# Substitutions in a minibinder against an ArsR/SmtB metalloregulator

The target was a bacterial metalloregulator, a transcription factor of the ArsR/SmtB family.

Target sequence: MPETRNSLPDVFDALGDPVRLAIVERLMKEGEVSAGEIAAPFSISKPAISRHISVLEKAGVIERRVDRQFRFLRVRNDTMNDLASWIEHYRRFWETSFDRLEKLFPPAEAEEPNGKSKNEEDNHGR

Starting binder sequence: SNLYMQALFAFIHFNLILSLVEAGKGVIANVDIEENDDGTYDVDVDIEVVEDPPDPAAVRENAKKALLKLEKLIKKIMKKIKAQ

Folding the sequences together gives this model.
Amino acid sequence: MPETRNSLPDVFDALGDPVRLAIVERLMKEGEVSAGEIAAPFSISKPAISRHISVLEKAGVIERRVDRQFRFLRVRNDTMNDLASWIEHYRRFWETSFDRLEKLFPPAEAEEPNGKSKNEEDNHGR
Amino acid sequence: SNLYMQALFAFIHFNLILSLVEAGKGVIANVDIEENDDGTYDVDVDIEVVEDPPDPAAVRENAKKALLKLEKLIKKIMKKIKAQ
Repeated sequence: MPETRNSLPDVFDALGDPVRLAIVERLMKEGEVSAGEIAAPFSISKPAISRHISVLEKAGVIERRVDRQFRFLRVRNDTMNDLASWIEHYRRFWETSFDRLEKLFPPAEAEEPNGKSKNEEDNHGR
Repeated sequence: SNLYMQALFAFIHFNLILSLVEAGKGVIANVDIEENDDGTYDVDVDIEVVEDPPDPAAVRENAKKALLKLEKLIKKIMKKIKAQ
């Protein structure tokens, strides 16, 4: 195993939870936040928050910096940059996700799935 | 932060909400998007999973609105990134 290099699937799994995503979002906005402050706004138990932090840390999404008795959390910029680059490189992933939205909330039950794709007549980017 | 990171977070929230709705969960999502003077965005998303909502149609409509907001934002950001 090379250094503590992250697996992008593990990163996605770690970010696939509303609490963990909120933690990361706060760290992105504020830079560095103490572990105690991270827990304060959530209504769940401190052990549950600690497990969320551990999942993020194991996936390499966040890192810990210890200053005397204080424990500070921050996002790992290399991980976030890798994720952003990977998503941009795989643009089909975005389009597939938008297609899933259309399946859940079709604009109208106006057309049958008849041979060609639904973008044949409209949504041609004009 | 930069436009790449903003697109990433918008996309991750989009896919999380989408996956929860596909699984049949009630999802209440509040999406607040503000454009900054430098053309970047402040994006705040709050996601709550609701089991047994009293008004499932309203919850589903809320999730649809949140997903459409995020889709529009992602497309705007990606257009700006391509122009760089």

All structures and changes in binding were computed, not measured.

## Design 1: E71K and K82E

Binder Glu71 lay against target Phe98 and Leu101, while binder Lys82 sat near the like-charged target Arg91. Reversing both charges left predicted binding essentially unchanged, and the starting design remained the baseline. Glu82 formed a salt bridge with Arg91, but Lys71 lost Leu101, so a gain and a loss may have cancelled.

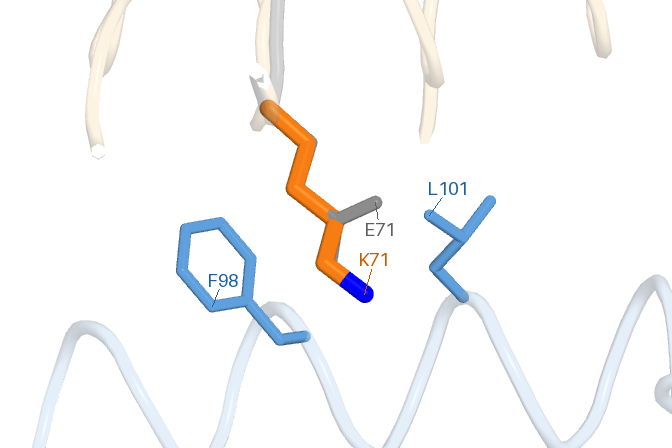
E71K is shown with the old side chain in gray, the new one in orange, and target Phe98 and Leu101 in blue. Here and below, any dashes link polar atoms that lie close in one sampled model; a bond that most other predictions lack is treated as absent in the text.

## Design 2: F11E and R60W

Phe11, in the binder's first helix, contacted target Ile87, Phe93 and Trp94. Arg60, in its second helix, touched target Phe105 and hydrogen-bonded to the backbone of Leu104. The substitutions were predicted to impair binding, and no reliable pose emerged. Putting a carboxylate among hydrophobic residues was probably costly, though losing arginine's hydrogen bond could also have mattered.

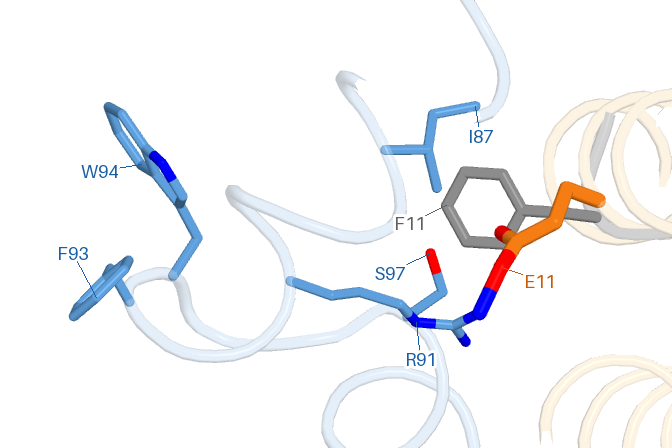
F11E is shown with target Ile87, Phe93 and Trp94.

## Design 3: L18A and E71F

Binder Leu18 rested on target Ser97, Arg100, Leu101 and Leu104, sharing Leu101 with binder Glu71. With alanine and phenylalanine in their places, predicted binding was weaker. The complex could not be modelled confidently, but alanine may have left a gap against the target helix.

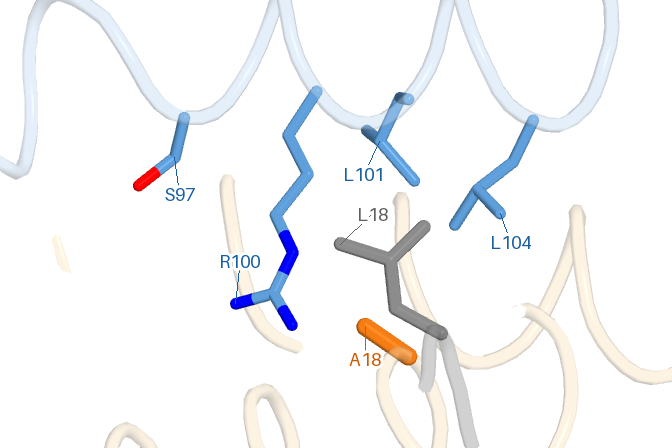
L18A is shown with target Ser97, Arg100, Leu101 and Leu104.

## Design 4: Y4F and E71I

Binder Tyr4 touched target Glu88, and binder Glu71 touched target Phe98 and Leu101. Removing both polar groups was predicted to be harmful. No dependable pose was available to explain why.

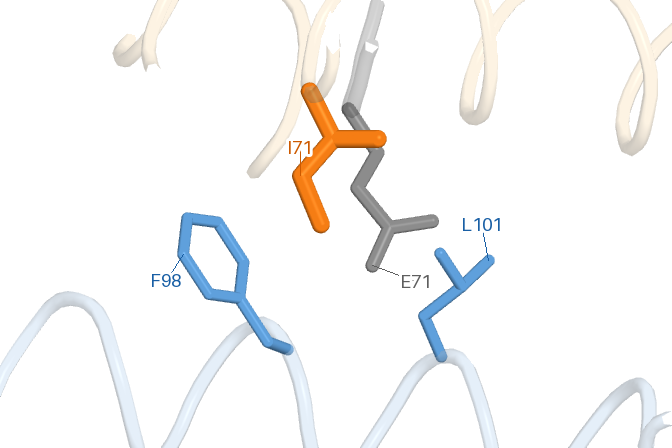
E71I is shown beside target Phe98 and Leu101.

## Design 5: N15T and K64Y

Binder Asn15 hydrogen-bonded to target Ser97 and Arg100, while binder Lys64 leaned on target Phe105. Introducing threonine and tyrosine reduced predicted binding and left the pose uncertain. Threonine's poor fit to helices and tyrosine's bulk were both possible causes.

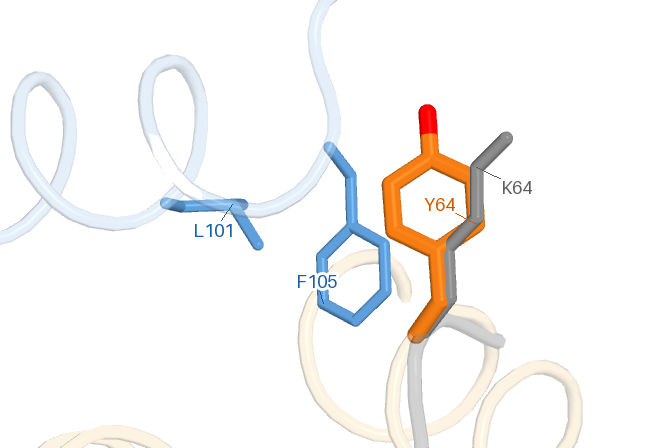
K64Y is overlaid on the baseline pose, near target Leu101 and Phe105.

## Design 6: M5R and E71S

Binder Met5 met target Met28 and Met80, and binder Glu71 met target Phe98 and Leu101. Arginine and serine were predicted to weaken binding. The binder could not be placed reliably, though a charge beside two methionines seemed an unfavorable match, and serine offered little packing surface.

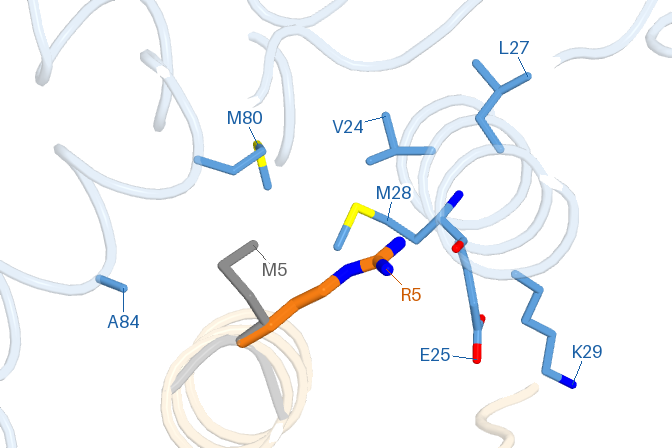
M5R is overlaid on the baseline pose, near target Met28, Lys29 and Met80.

## Design 7: S1Y and Y4L

Ser1, at the binder's tip, had no consistent partner, whereas binder Tyr4 contacted target Glu88. Replacing them with tyrosine and leucine was predicted to be harmless, although an uncertain pose made this weak evidence of tolerance. The starting design was still the baseline.

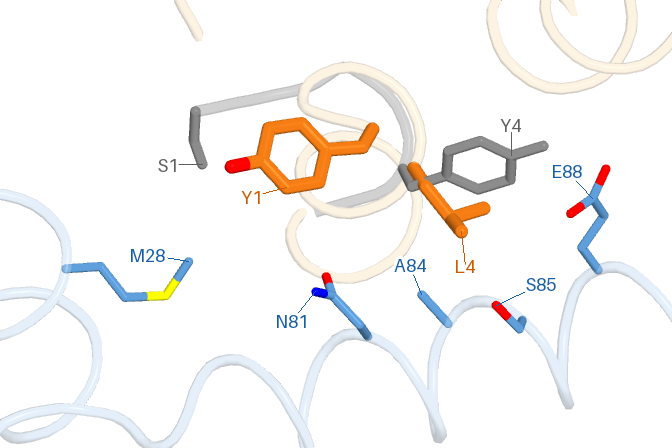
S1Y and Y4L are shown with target Met28, Asn81, Ala84 and Glu88.

## Design 8: I12L and V21A

In the binder's first helix, Ile12 contacted target Leu15 and Leu21, and Val21 contacted target Leu104. With leucine and alanine at these positions, predicted binding was far stronger, and this design became the baseline.

Binder Leu12 kept both partners and also reached target Phe12, as did binder Phe11. Binder Ala21 only grazed Leu104. Leucine branches farther from the backbone than isoleucine, which may have fitted this hydrophobic patch better. Both new residues also favor helices, and neither could be credited alone.

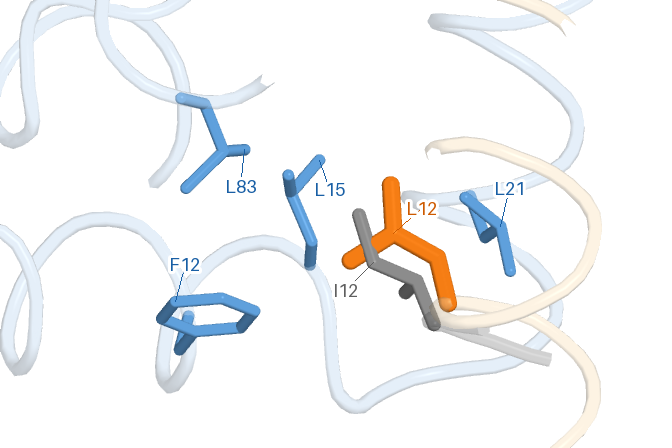
I12L is shown among target Phe12, Leu15, Leu21 and Leu83.

## Design 9: E22V and L67M

Binder Glu22 formed a salt bridge with target Arg100 and touched Leu104, while binder Leu67 lay on target Leu101 and Phe105. Valine and methionine were predicted to impair binding. Met67 retained both partners and Val22 still touched Leu104, but the salt bridge was gone, making the missing charge the likelier cause.

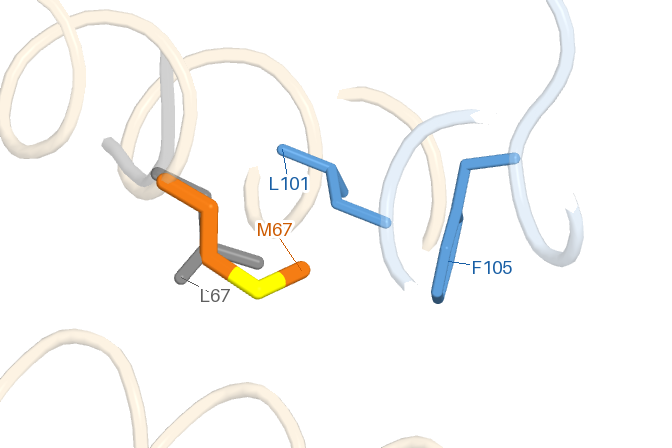
L67M is shown beside target Leu101 and Phe105.

## Design 10: Y4K and S19R

In the baseline, binder Tyr4 only brushed target Ala84, and binder Ser19 hydrogen-bonded to target Arg100. Making both positions positively charged was predicted to improve binding, so these substitutions joined I12L and V21A in the baseline.

Lys4 lay along target Glu88 and formed a salt bridge with it, whereas Arg19 made only glancing contact with target Gly16 and Arg100. The new charge pair was the more plausible source of the gain, though Y4K was never tested alone.

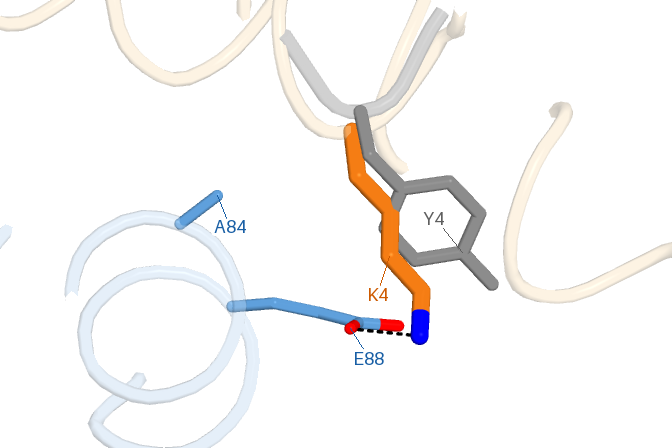
Y4K is shown with target Ala84 and Glu88.

## Design 11: M5V and L8I

Binder Met5 reached target Met28, Met80 and Asn81, and binder Leu8 sat on target Leu83 and Ala84. Predicted binding was reduced with valine and isoleucine. Ile8 added target Met80 and Ile87, but Val5 kept only Met28. Valine's shorter reach, or two beta-branched residues within one helical turn, may have outweighed the added packing.

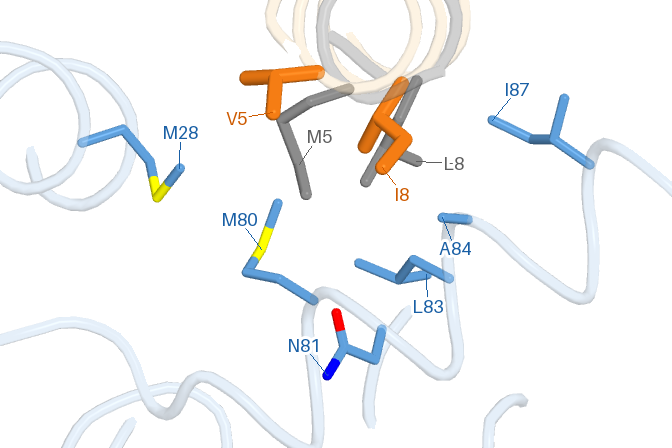
M5V and L8I are shown with target Met28, Met80, Leu83 and Ile87.

## Design 12: L8V and H13M

Binder Leu8 contacted target Leu83 and Ala84, while binder His13 touched target Leu21 and hydrogen-bonded to Glu25. Valine and methionine were predicted to weaken binding greatly. Both retained the packing partners, but the hydrogen bond disappeared, and binder Phe9 lost target Leu21, Val24 and Met28. The cost may therefore have included disturbing a neighbor.

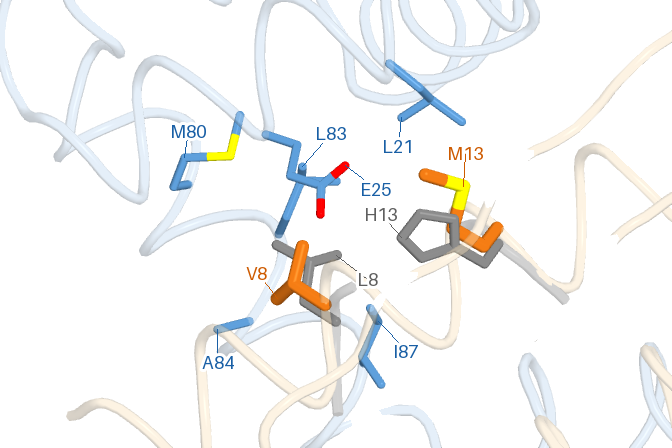
L8V and H13M are shown with target Leu21, Glu25, Leu83 and Ala84.

## Design 13: L8W and F9L

Binder Leu8 rested on target Leu83 and Ala84, and the adjacent Phe9 spanned target Leu21, Val24, Glu25, Met28 and Met80. Enlarging the first and shrinking the second was predicted to be harmful. Trp8 gained partners including target Phe12, Trp86, Tyr90 and Trp94, but Leu9 held only Met28. The new ring apparently did not compensate for the one removed.

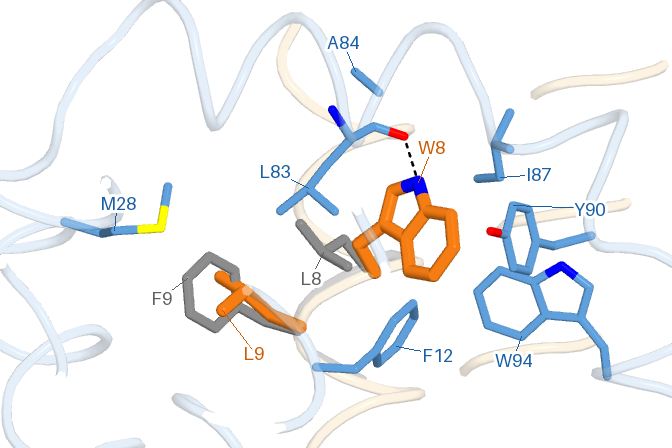
L8W and F9L are shown with target Phe12, Met28, Leu83, Tyr90 and Trp94.

## Design 14: F14L and L16F

Binder Phe14 lay against target Ser97, Phe98 and Leu101, while binder Leu16 covered target Gly16, Asp17 and Pro18. After the two residue types were swapped, predicted binding was much weaker. Phe16 found no additional partners, and Leu14 reached only Phe98. Lost aromatic packing at position 14 was the likelier explanation, although bulk at 16 could have contributed.

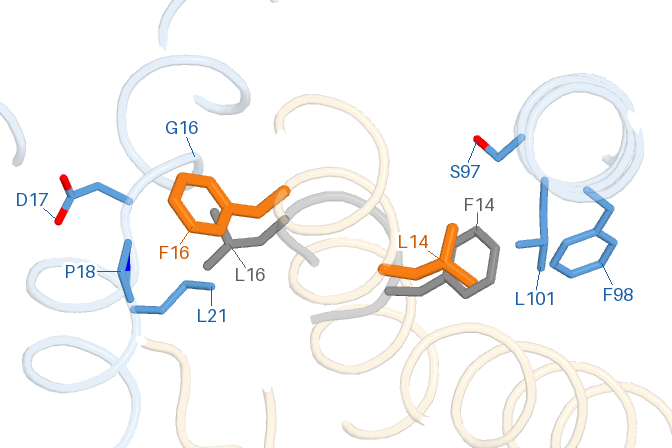
F14L and L16F are shown with target Gly16, Pro18, Phe98 and Leu101.

## Design 15: N15R and K75R

Binder Asn15 now touched target Phe12, and binder Lys75 touched target Phe98. Arginine at both sites left predicted binding about the same, and the baseline was kept. Both contacts persisted, and Arg75 added a salt bridge to target Glu95. The cost of drawing charges away from water may have offset that attraction.

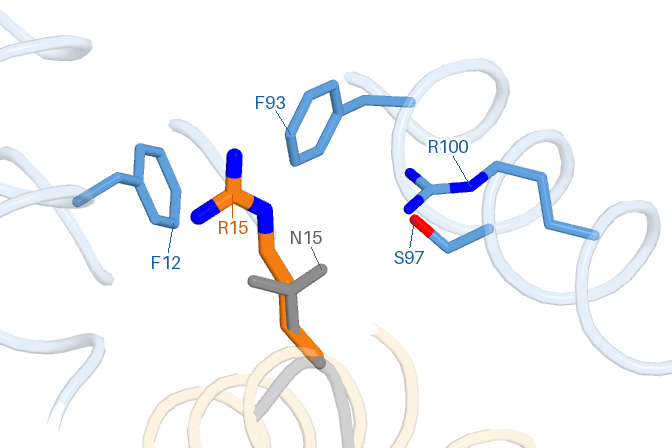
N15R is shown with target Phe12, Phe93, Ser97 and Arg100.

## Design 16: L12W and R60L

Binder Leu12 nestled against target Phe12, Leu15 and Leu21, while binder Arg60 engaged target Phe105 and the Leu104 backbone. Tryptophan and leucine were predicted to impair binding severely.

Trp12 reached target Val11 and Leu83 but lost Leu21, and Leu60 could not make the backbone hydrogen bond. The salt bridge from binder Lys4 to target Glu88 also vanished, suggesting that the large ring had shifted the first helix.

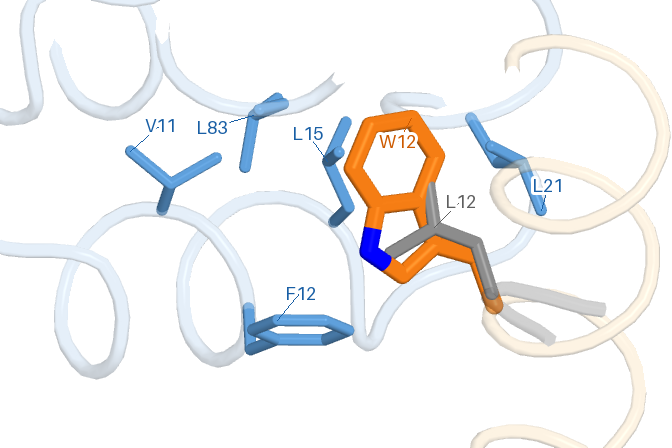
L12W is shown among target Val11, Phe12, Leu15, Leu21 and Leu83.

## The resulting binder

Design 10 was the best overall. It carried Y4K, I12L, S19R and V21A, and its predicted binding was far stronger than at the start, with a confidently modelled interface.

Final sequence: SNLKMQALFAFLHFNLILRLAEAGKGVIANVDIEENDDGTYDVDVDIEVVEDPPDPAAVRENAKKALLKLEKLIKKIMKKIKAQ

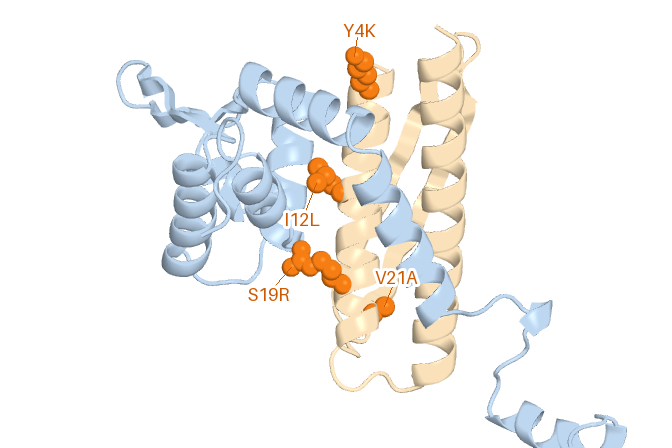
The whole complex is shown with the target in pale blue, the binder in pale orange and the substituted side chains as orange spheres.

## What this target wanted from a binder

The predictions favored a closely fitted hydrophobic face on the binder's first helix: a long Met5, leucines at 8, 12 and 16, and aromatic rings at 9 and 11. Binder Phe14 and Leu18, supported by the second helix, covered the target stretch from Ser97 to Phe105.

Around that face, they favored matched polar groups: binder Lys4 with target Glu88, binder His13 with target Glu25, binder Glu22 with target Arg100, and binder Arg60 with the target's Leu104 backbone.

They disfavored designs that put charge at binder position 5 or 11, shrank 9, 14 or 18, placed beta-branched residues at 8 or tryptophan at 12, or removed those polar pairings. Position 71 tolerated lysine, whereas every design with an uncharged residue there had weaker predicted binding. Because substitutions always came in pairs, each single-position preference remained an inference.